# A helical minibinder against ribosome-binding factor A

A tryptophan, the only one in the target's sequence, sits on a strand of ribosome-binding factor A from Polyangiaceae. Near it lie an alanine-rich helix, a charged loop and the C-terminal tail. An 83-residue minibinder faces this site with two helices.

Target sequence: MGKDRSRSRAGARSGVDADSLFGGTAARKAQRKERQLCRQVQEAVSDALAALRDDVLQDVWVMDVEPAPDASRLAVIVRGGPSSPPDEVVARLERVAGYVRSEVAAAITRKRAPTLTFQVLPPEVAP

Starting binder: MAARFANLEGLSPEEREREILLEQLEDNQNRLKNYKNRARVWYREARESGGAEREEALEYARKALKGFQEVLKEVEELLKALQ

A model of the two together, with the target as the first chain:
Amino acid sequence: MGKDRSRSRAGARSGVDADSLFGGTAARKAQRKERQLCRQVQEAVSDALAALRDDVLQDVWVMDVEPAPDASRLAVIVRGGPSSPPDEVVARLERVAGYVRSEVAAAITRKRAPTLTFQVLPPEVAP
Amino acid sequence: MAARFANLEGLSPEEREREILLEQLEDNQNRLKNYKNRARVWYREARESGGAEREEALEYARKALKGFQEVLKEVEELLKALQ
């Protein structure tokens, strides 16, 4: 009977297990939506940081946003300016994390904003 | 940035150098986008403000443009190195 419920949502297909046929397609859609969300969050975080009156955070940029491990919890990967110690960047981001989460929630259509964690990369080390 | 580099094992020294430069170019393209966006944000804030708030917004906009120019110079150096 679970196939009948799944078949009614996935559409009718004569004599075929719709879940088996569309499982790969559904996973691909979920992955694409997850990547789209990460791009939207990257843009929203970047915009939120840009509006802050904070001289250290004005040089911080978002390198990437990744699921960690899924769309409900995202890792925001950032780097600060060349003269900004990473631990100072962390401290300033922690002070504004609530604001940033609120701005992300306002910018996306989800009922709940993803939980955001910040990962501040160290200064580039020459090879 | 080490976590963002492609697997460099098995590459010649020249190939490794090129991959590192390409990664740096991608990062600097993101930096340019961010500084451009910040300048736009702060110029908009200045148009909507007056007095001390306007002057502070203009200062942030000028800092963003300076950052943009500095990163652009880094991009030019990377492009020269990549030829």
């Amino acid at each position: 009977m679970g196939k009948d419920r799944s078949r009614s949502r996935a559409g009718a297909r004569s004599g075929v297990d719709a879940d088996s046929l569309f499982g790969g397609t559904a996973a691909r859609k979920a992955q694409r939506k997850e990547r789209q969300l990460c791009r939207q969050v990257q843009e929203a975080v970047s915009d939120a940081l840009a509006a802050l009156r904070d001289d250290v955070l004005q040089d911080v940029w978002v390198m990437d946003v990744e699921p960690a491990p899924d769309a409900s919890r995202l890792a925001v990967i950032v780097r600060g300016g060349p003269s900004s110690p990473p631990d100072e960047v962390v401290a300033r981001l922690e002070r504004v994390a609530g604001y940033v989460r609120s701005e992300v929630a306002a910018a996306i259509t989800r009922k709940r904003a993803p939980t955001l964690t910040f990962q501040v990369l160290p200064p580039e080390v020459a090879p | 940035m080490a976590a963002r580099f492609a697997n460099l094992e098995g590459l010649s020294p020249e190939e490794r150098e090129r991959e590192i430069l390409l990664e740096q170019l991608e990062d600097n393209q993101n930096r340019l986008k961010n500084y451009k966006n910040r300048a736009r944000v702060w110029y908009r804030e200045a148009r909507e403000s007056g007095g001390a708030e306007r002057e502070e917004a203009l200062e942030y906009a000028r800092k963003a443009l300076k950052g943009f120019q500095e990163v652009l110079k880094e991009v030019e150096e990377l492009l020269k190195a990549l030829q």

All structures here are computed, and each change in binding is a prediction model's judgment of the interface, not a measurement. Every round makes substitutions in the binder, starting from the best design so far and compared with it.

## The target's tail and strand

Round 1 combines I20V and D27R in the first helix. Binder Ile20 rests on target Pro127, and binder Asp27 lies near the like charge of target Glu124. Predicted affinity falls sharply. The variant has no reliable pose, so although reversing the charge looks sensible, neither substitution can be judged alone.

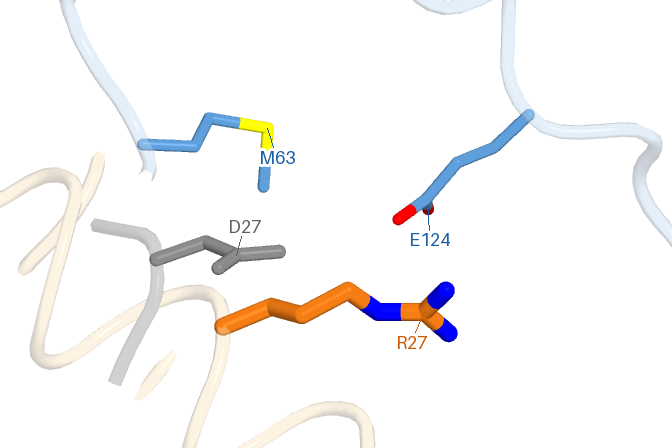
D27R near target Met63 and Glu124, with the old side chain in gray, the new one in orange and target residues in blue. Throughout, dashed lines are the polar contacts of just the one model drawn; the text goes by what most predictions agree on, which may be fewer bonds.

Round 2 pairs Q24R with K33R. Binder Gln24 only grazes target Glu124, and binder Lys33 has no lasting contact. Predicted binding is essentially unchanged, and neither is kept. Arg24 forms a salt bridge with target Glu124 and lies against Pro127, while Arg33 brushes target Gln42. These gains may be offset elsewhere, as binder Arg38 loses its hydrogen bond to the backbone of target Val60.

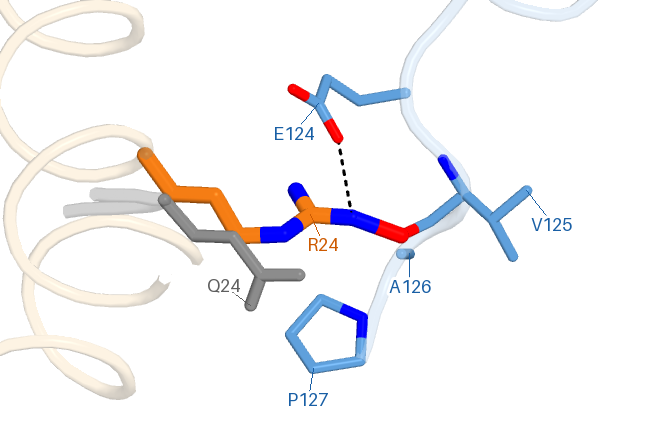
Q24R beside the target's tail, Glu124 to Pro127.

Round 3 makes N34Q, lengthening an amide that lies against target Trp61. The variant is predicted to bind more tightly and becomes the best design so far. Gln34 still touches Trp61, adds target Ser46 and Val62, and hydrogen-bonds to the Val62 backbone. The extra methylene probably lets the amide reach the strand's edge. The pose shifts, so binder Asn30 also bonds to that backbone, while binder Tyr35 loses its bond to target Asp59.

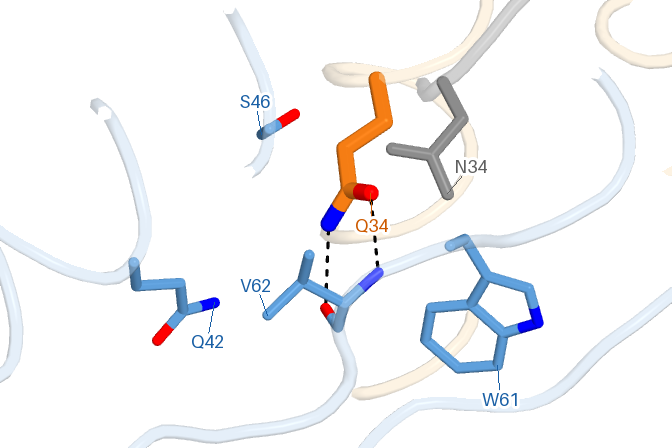
N34Q among target Gln42, Ser46, Trp61 and Val62.

Round 4 tries a similar lengthening, D27E, where binder Asp27 now leans on target Trp61. The calculation strongly disfavors it. Glu27 keeps that contact in a shifted pose, and the contacts do not explain the loss.

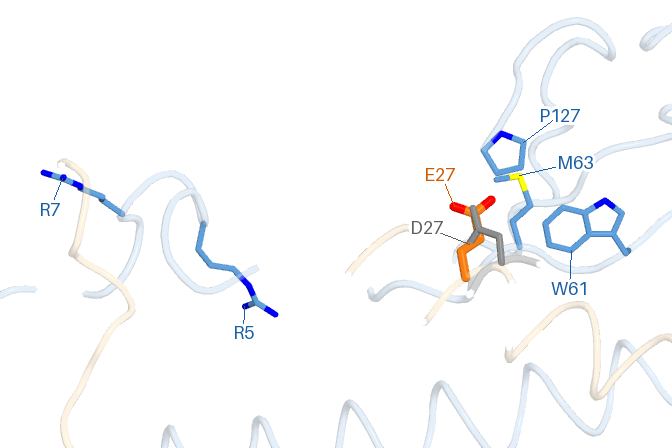
D27E with target Trp61, Met63 and Pro127 among the residues drawn.

## The middle of the binder's first helix

Round 5 brings N28D and R38Y. Binder Asn28 has no persistent partner, whereas binder Arg38 lies against target Ala50 and Gln58 and hydrogen-bonds to the backbone of Gln58 and Val60. The pair is predicted to impair binding severely, and no dependable pose emerges. A tyrosine probably cannot replace a guanidinium group that donates to several backbone carbonyls, though the added acid could also contribute.

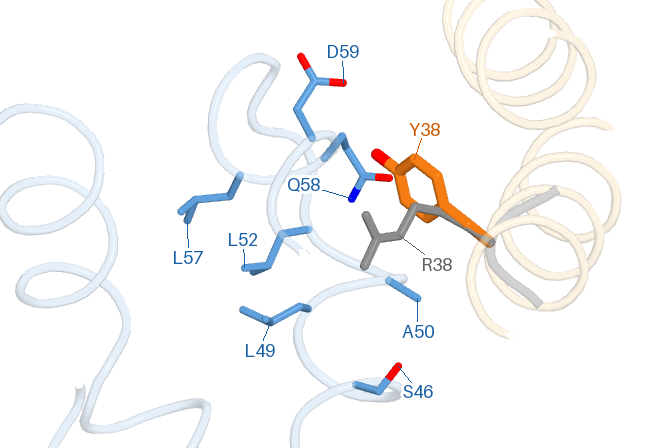
R38Y laid onto the earlier pose, near target Ala50, Leu57, Gln58 and Asp59.

In round 6, R38Q replaces the same backbone-binding arginine, and E26Y changes a residue with no regular target contact. This variant is predicted to bind far worse, again without a settled pose. Glutamine can donate hydrogen bonds but is shorter and uncharged. Loss of Arg38 is the likely common cause in these two rounds, although neither isolates it.

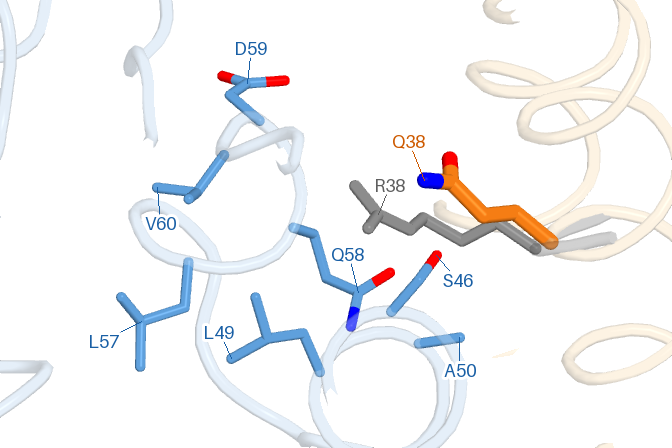
R38Q laid onto the earlier pose, near target Ala50, Gln58 and Val60.

Round 7 tests N37I, removing an amide that hydrogen-bonds to target Asp47. Predicted affinity falls. Ile37 merely skims target Asp47 and Ala50, apparently giving up a polar bond for very little packing.

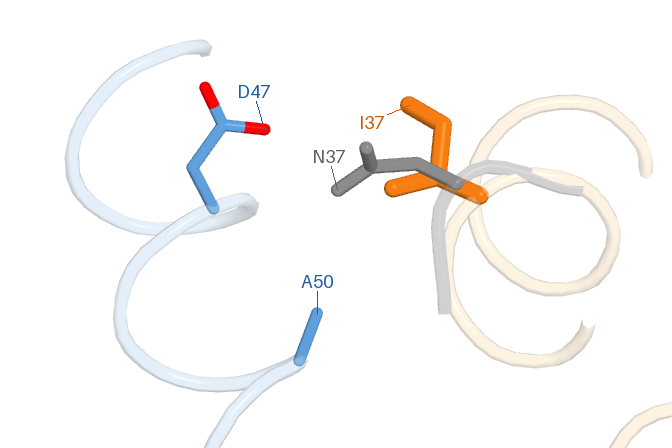
N37I opposite target Asp47 and Ala50.

## The binder's N terminus and the target's charged loop

Round 8 introduces R4E in the binder's opening loop, where Arg4 makes only glancing contact with target Arg5. The variant is predicted to bind more weakly. Glu4 finds no steady partner and the pose shifts, but the contacts offer no clear reason for the decline.

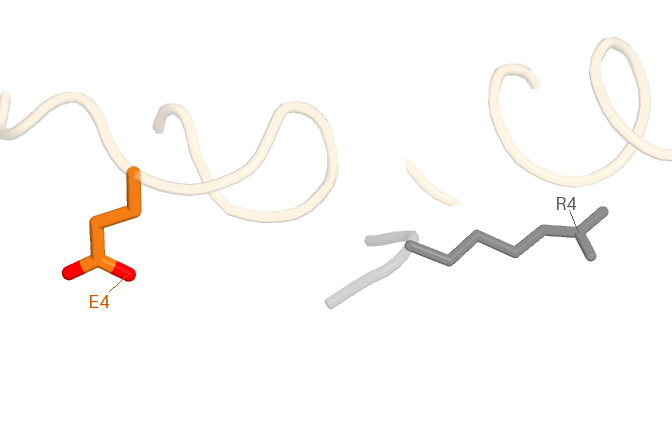
R4E, with the old binder laid onto the new pose and no target residue near enough to draw.

Round 9 makes E45I and K63I. Binder Glu45 forms a salt bridge with target Arg53, while binder Lys63 forms one with target Asp59 and bonds to the Asp55 backbone. Predicted affinity drops steeply, and the binder cannot be placed with confidence. Isoleucine supports none of these polar interactions, which plausibly explains the result, but each substitution's share is unknown.

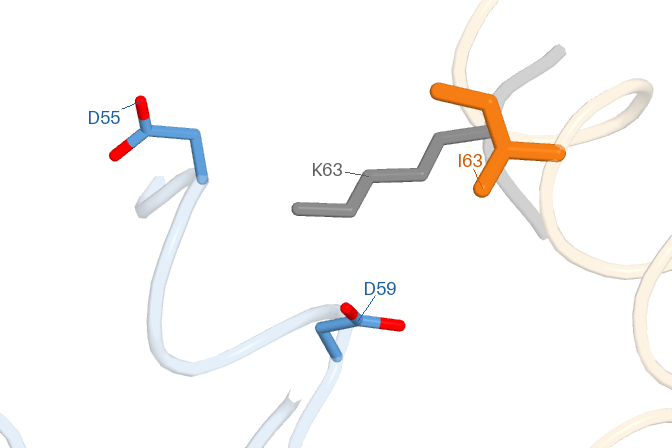
K63I near target Asp55 and Asp59.

Round 10 turns to the second helix with Y60Q. Binder Tyr60 lies against target Arg53, Asp55 and Gln58, and hydrogen-bonds to Asp55 and the Asp54 backbone. The substitution is heavily disfavored by the calculation. No trustworthy pose results, suggesting that a flexible polar group cannot stand in for the ring and its hydroxyl.

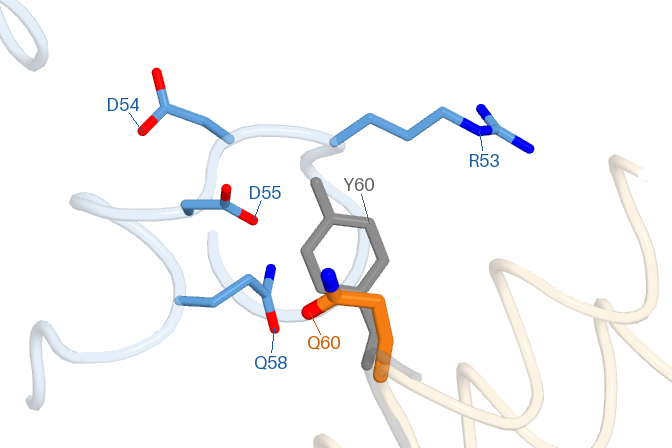
Y60Q laid onto the earlier pose, beside target Arg53, Asp54, Asp55 and Gln58.

Round 11 offers the same loop a hydrophobic side chain, with Y60L. The variant is predicted to bind much more weakly. Leu60 hardly reaches target Gln58, the pose moves, and binder Lys63 loses its bond to the backbone of target Asp55. Tyrosine seems to suit this spot by combining reach, a flat packing surface and a hydrogen-bonding tip.

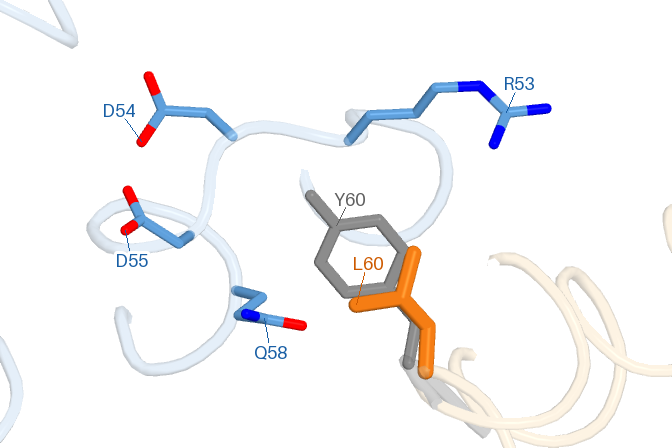
Y60L beside target Arg53, Asp54, Asp55 and Gln58.

## Across both helices and the N-terminal loop

Round 12 combines Y35F in the first helix with E74R in the second. Neither old residue holds a steady target contact. Predicted affinity rises, and both substitutions join the best design so far. Phe35 rests on target Asp59, while Arg74 forms a salt bridge with target Glu124 and lies against Pro127. In the shifted pose, binder Gln24 and Asn28 also engage Glu124. A positive charge plausibly suits the acidic tail, but the credit cannot be divided between the substitutions.

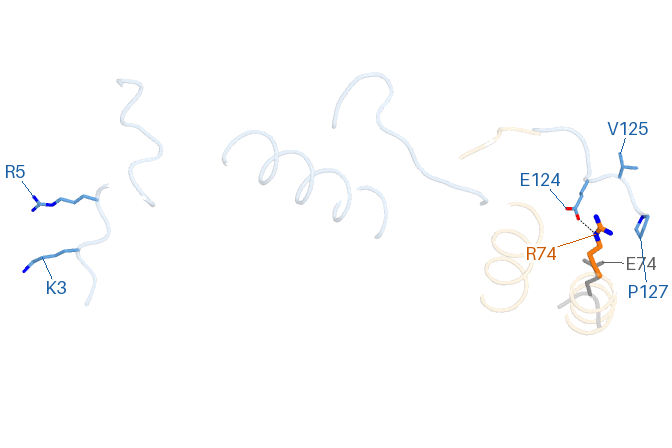
E74R with target Glu124, Val125 and Pro127 among the residues drawn.

Round 13 pairs R4N with W42Y. Binder Arg4 now brushes target Met63 and Asp64. Binder Trp42 covers target Ala51 and Arg53 and hydrogen-bonds to Gln58 and the Ala50 backbone. The pair is predicted to impair binding greatly. Asn4 has no stable contact. Tyr42 keeps the backbone bond and lies against target Ala50 and Gln58, but leaves Ala51 and Arg53, and binder Tyr60 and Lys63 lose polar contacts with the loop. The smaller ring is a likely cause, though position 4 has also proved sensitive.

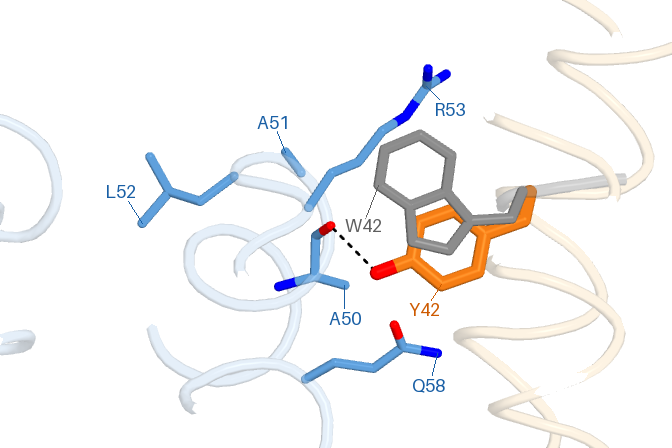
W42Y against target Ala50 to Arg53 and Gln58.

Round 14 makes N30L, replacing an amide bonded to the backbone of target Val62. The calculation shows no real preference, so Asn30 stays. Leu30 settles against target Met63, and this hydrophobic contact may compensate for the lost hydrogen bond.

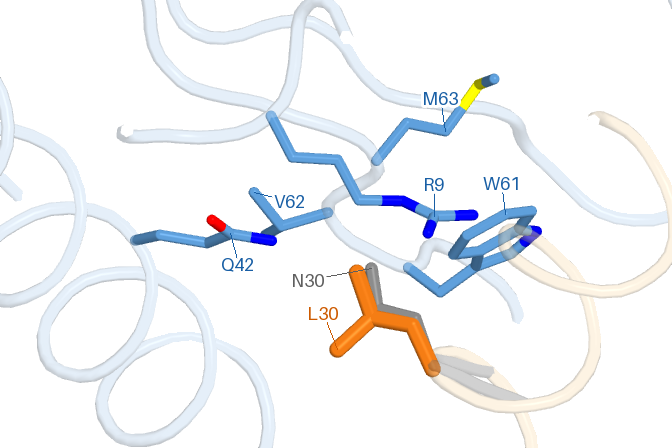
N30L near target Trp61, Val62 and Met63, with the old binder laid onto the new pose.

Round 15 joins Q34M and Y60V. Binder Gln34 touches target Ser46 and Val62 and bonds to the Val62 backbone, while binder Tyr60 meets target Arg53 and Gln58 and bonds to the Asp54 backbone. The variant is predicted to bind much worse. Met34 lies along target Asp59, Val60 and Trp61 without a hydrogen bond, and the new valine loses touch with the target. Earlier replacements of Tyr60 suggest that its loss could suffice, leaving the effect of methionine uncertain.

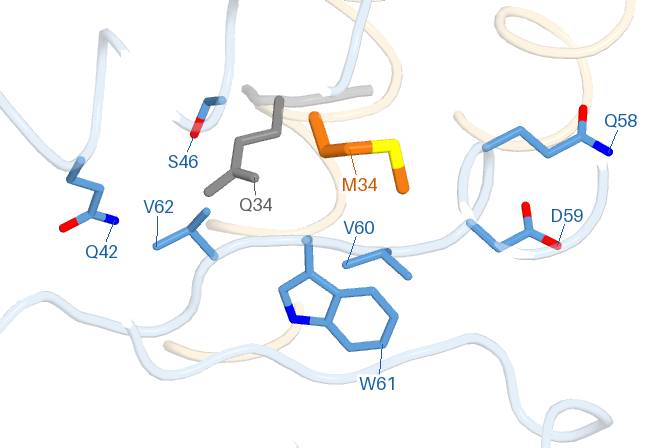
Q34M near target Ser46 and Asp59 to Val62.

Round 16 tries A2V, at a loop residue with no lasting target contact. Predicted affinity holds level, and the substitution is not kept. Val2 likewise finds no partner, as expected for a position outside the interface.

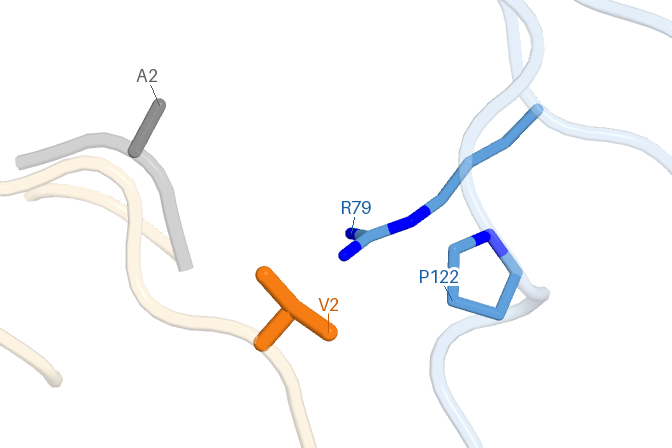
A2V with target Arg79 and Pro122, the old binder laid onto the new pose.

## The interface as a whole

The best design overall comes from round 12 and carries N34Q, Y35F and E74R. It is predicted to bind far better than the starting design, with a confidently modelled interface.

Final binder: MAARFANLEGLSPEEREREILLEQLEDNQNRLKQFKNRARVWYREARESGGAEREEALEYARKALKGFQEVLKRVEELLKALQ

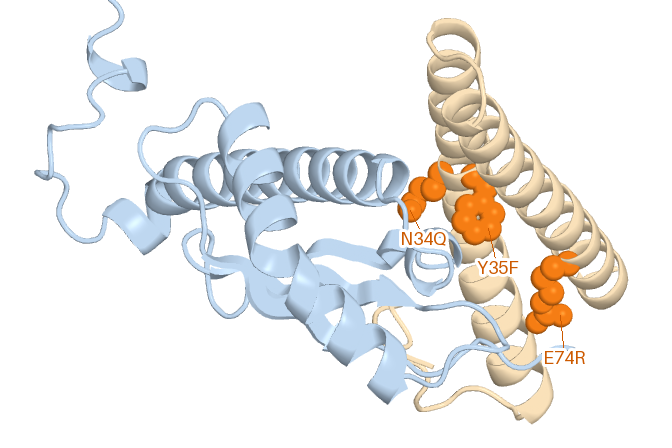
The final complex, with the target in pale blue, the binder in pale orange and side chains that differ from the start as orange spheres.

The predictions favor a binder that hydrogen-bonds to the target's exposed backbone while packing against the side chains around it. The clearest evidence, from single substitutions, supports glutamine at binder position 34 for target Val62, asparagine at 37 for target Asp47, and tyrosine at 60 for the charged loop. Beside target Trp61, position 27 does better with aspartate than glutamate.

Paired substitutions suggest keeping binder Arg38 for the target backbone at Gln58 and Val60, the broad ring of binder Trp42 over target Ala51 and Arg53, and binder Glu45 and Lys63 opposite target Arg53 and Asp59. Binder Phe35 and Arg74 are favored together, reaching target Asp59 and the tail. Position 30 accepts either an amide or leucine.

The calculations argue against shrinking the aromatic residues at binder positions 42 and 60, putting an acid at position 4, or exchanging the polar partners of target Asp47 and the charged loop for aliphatic side chains.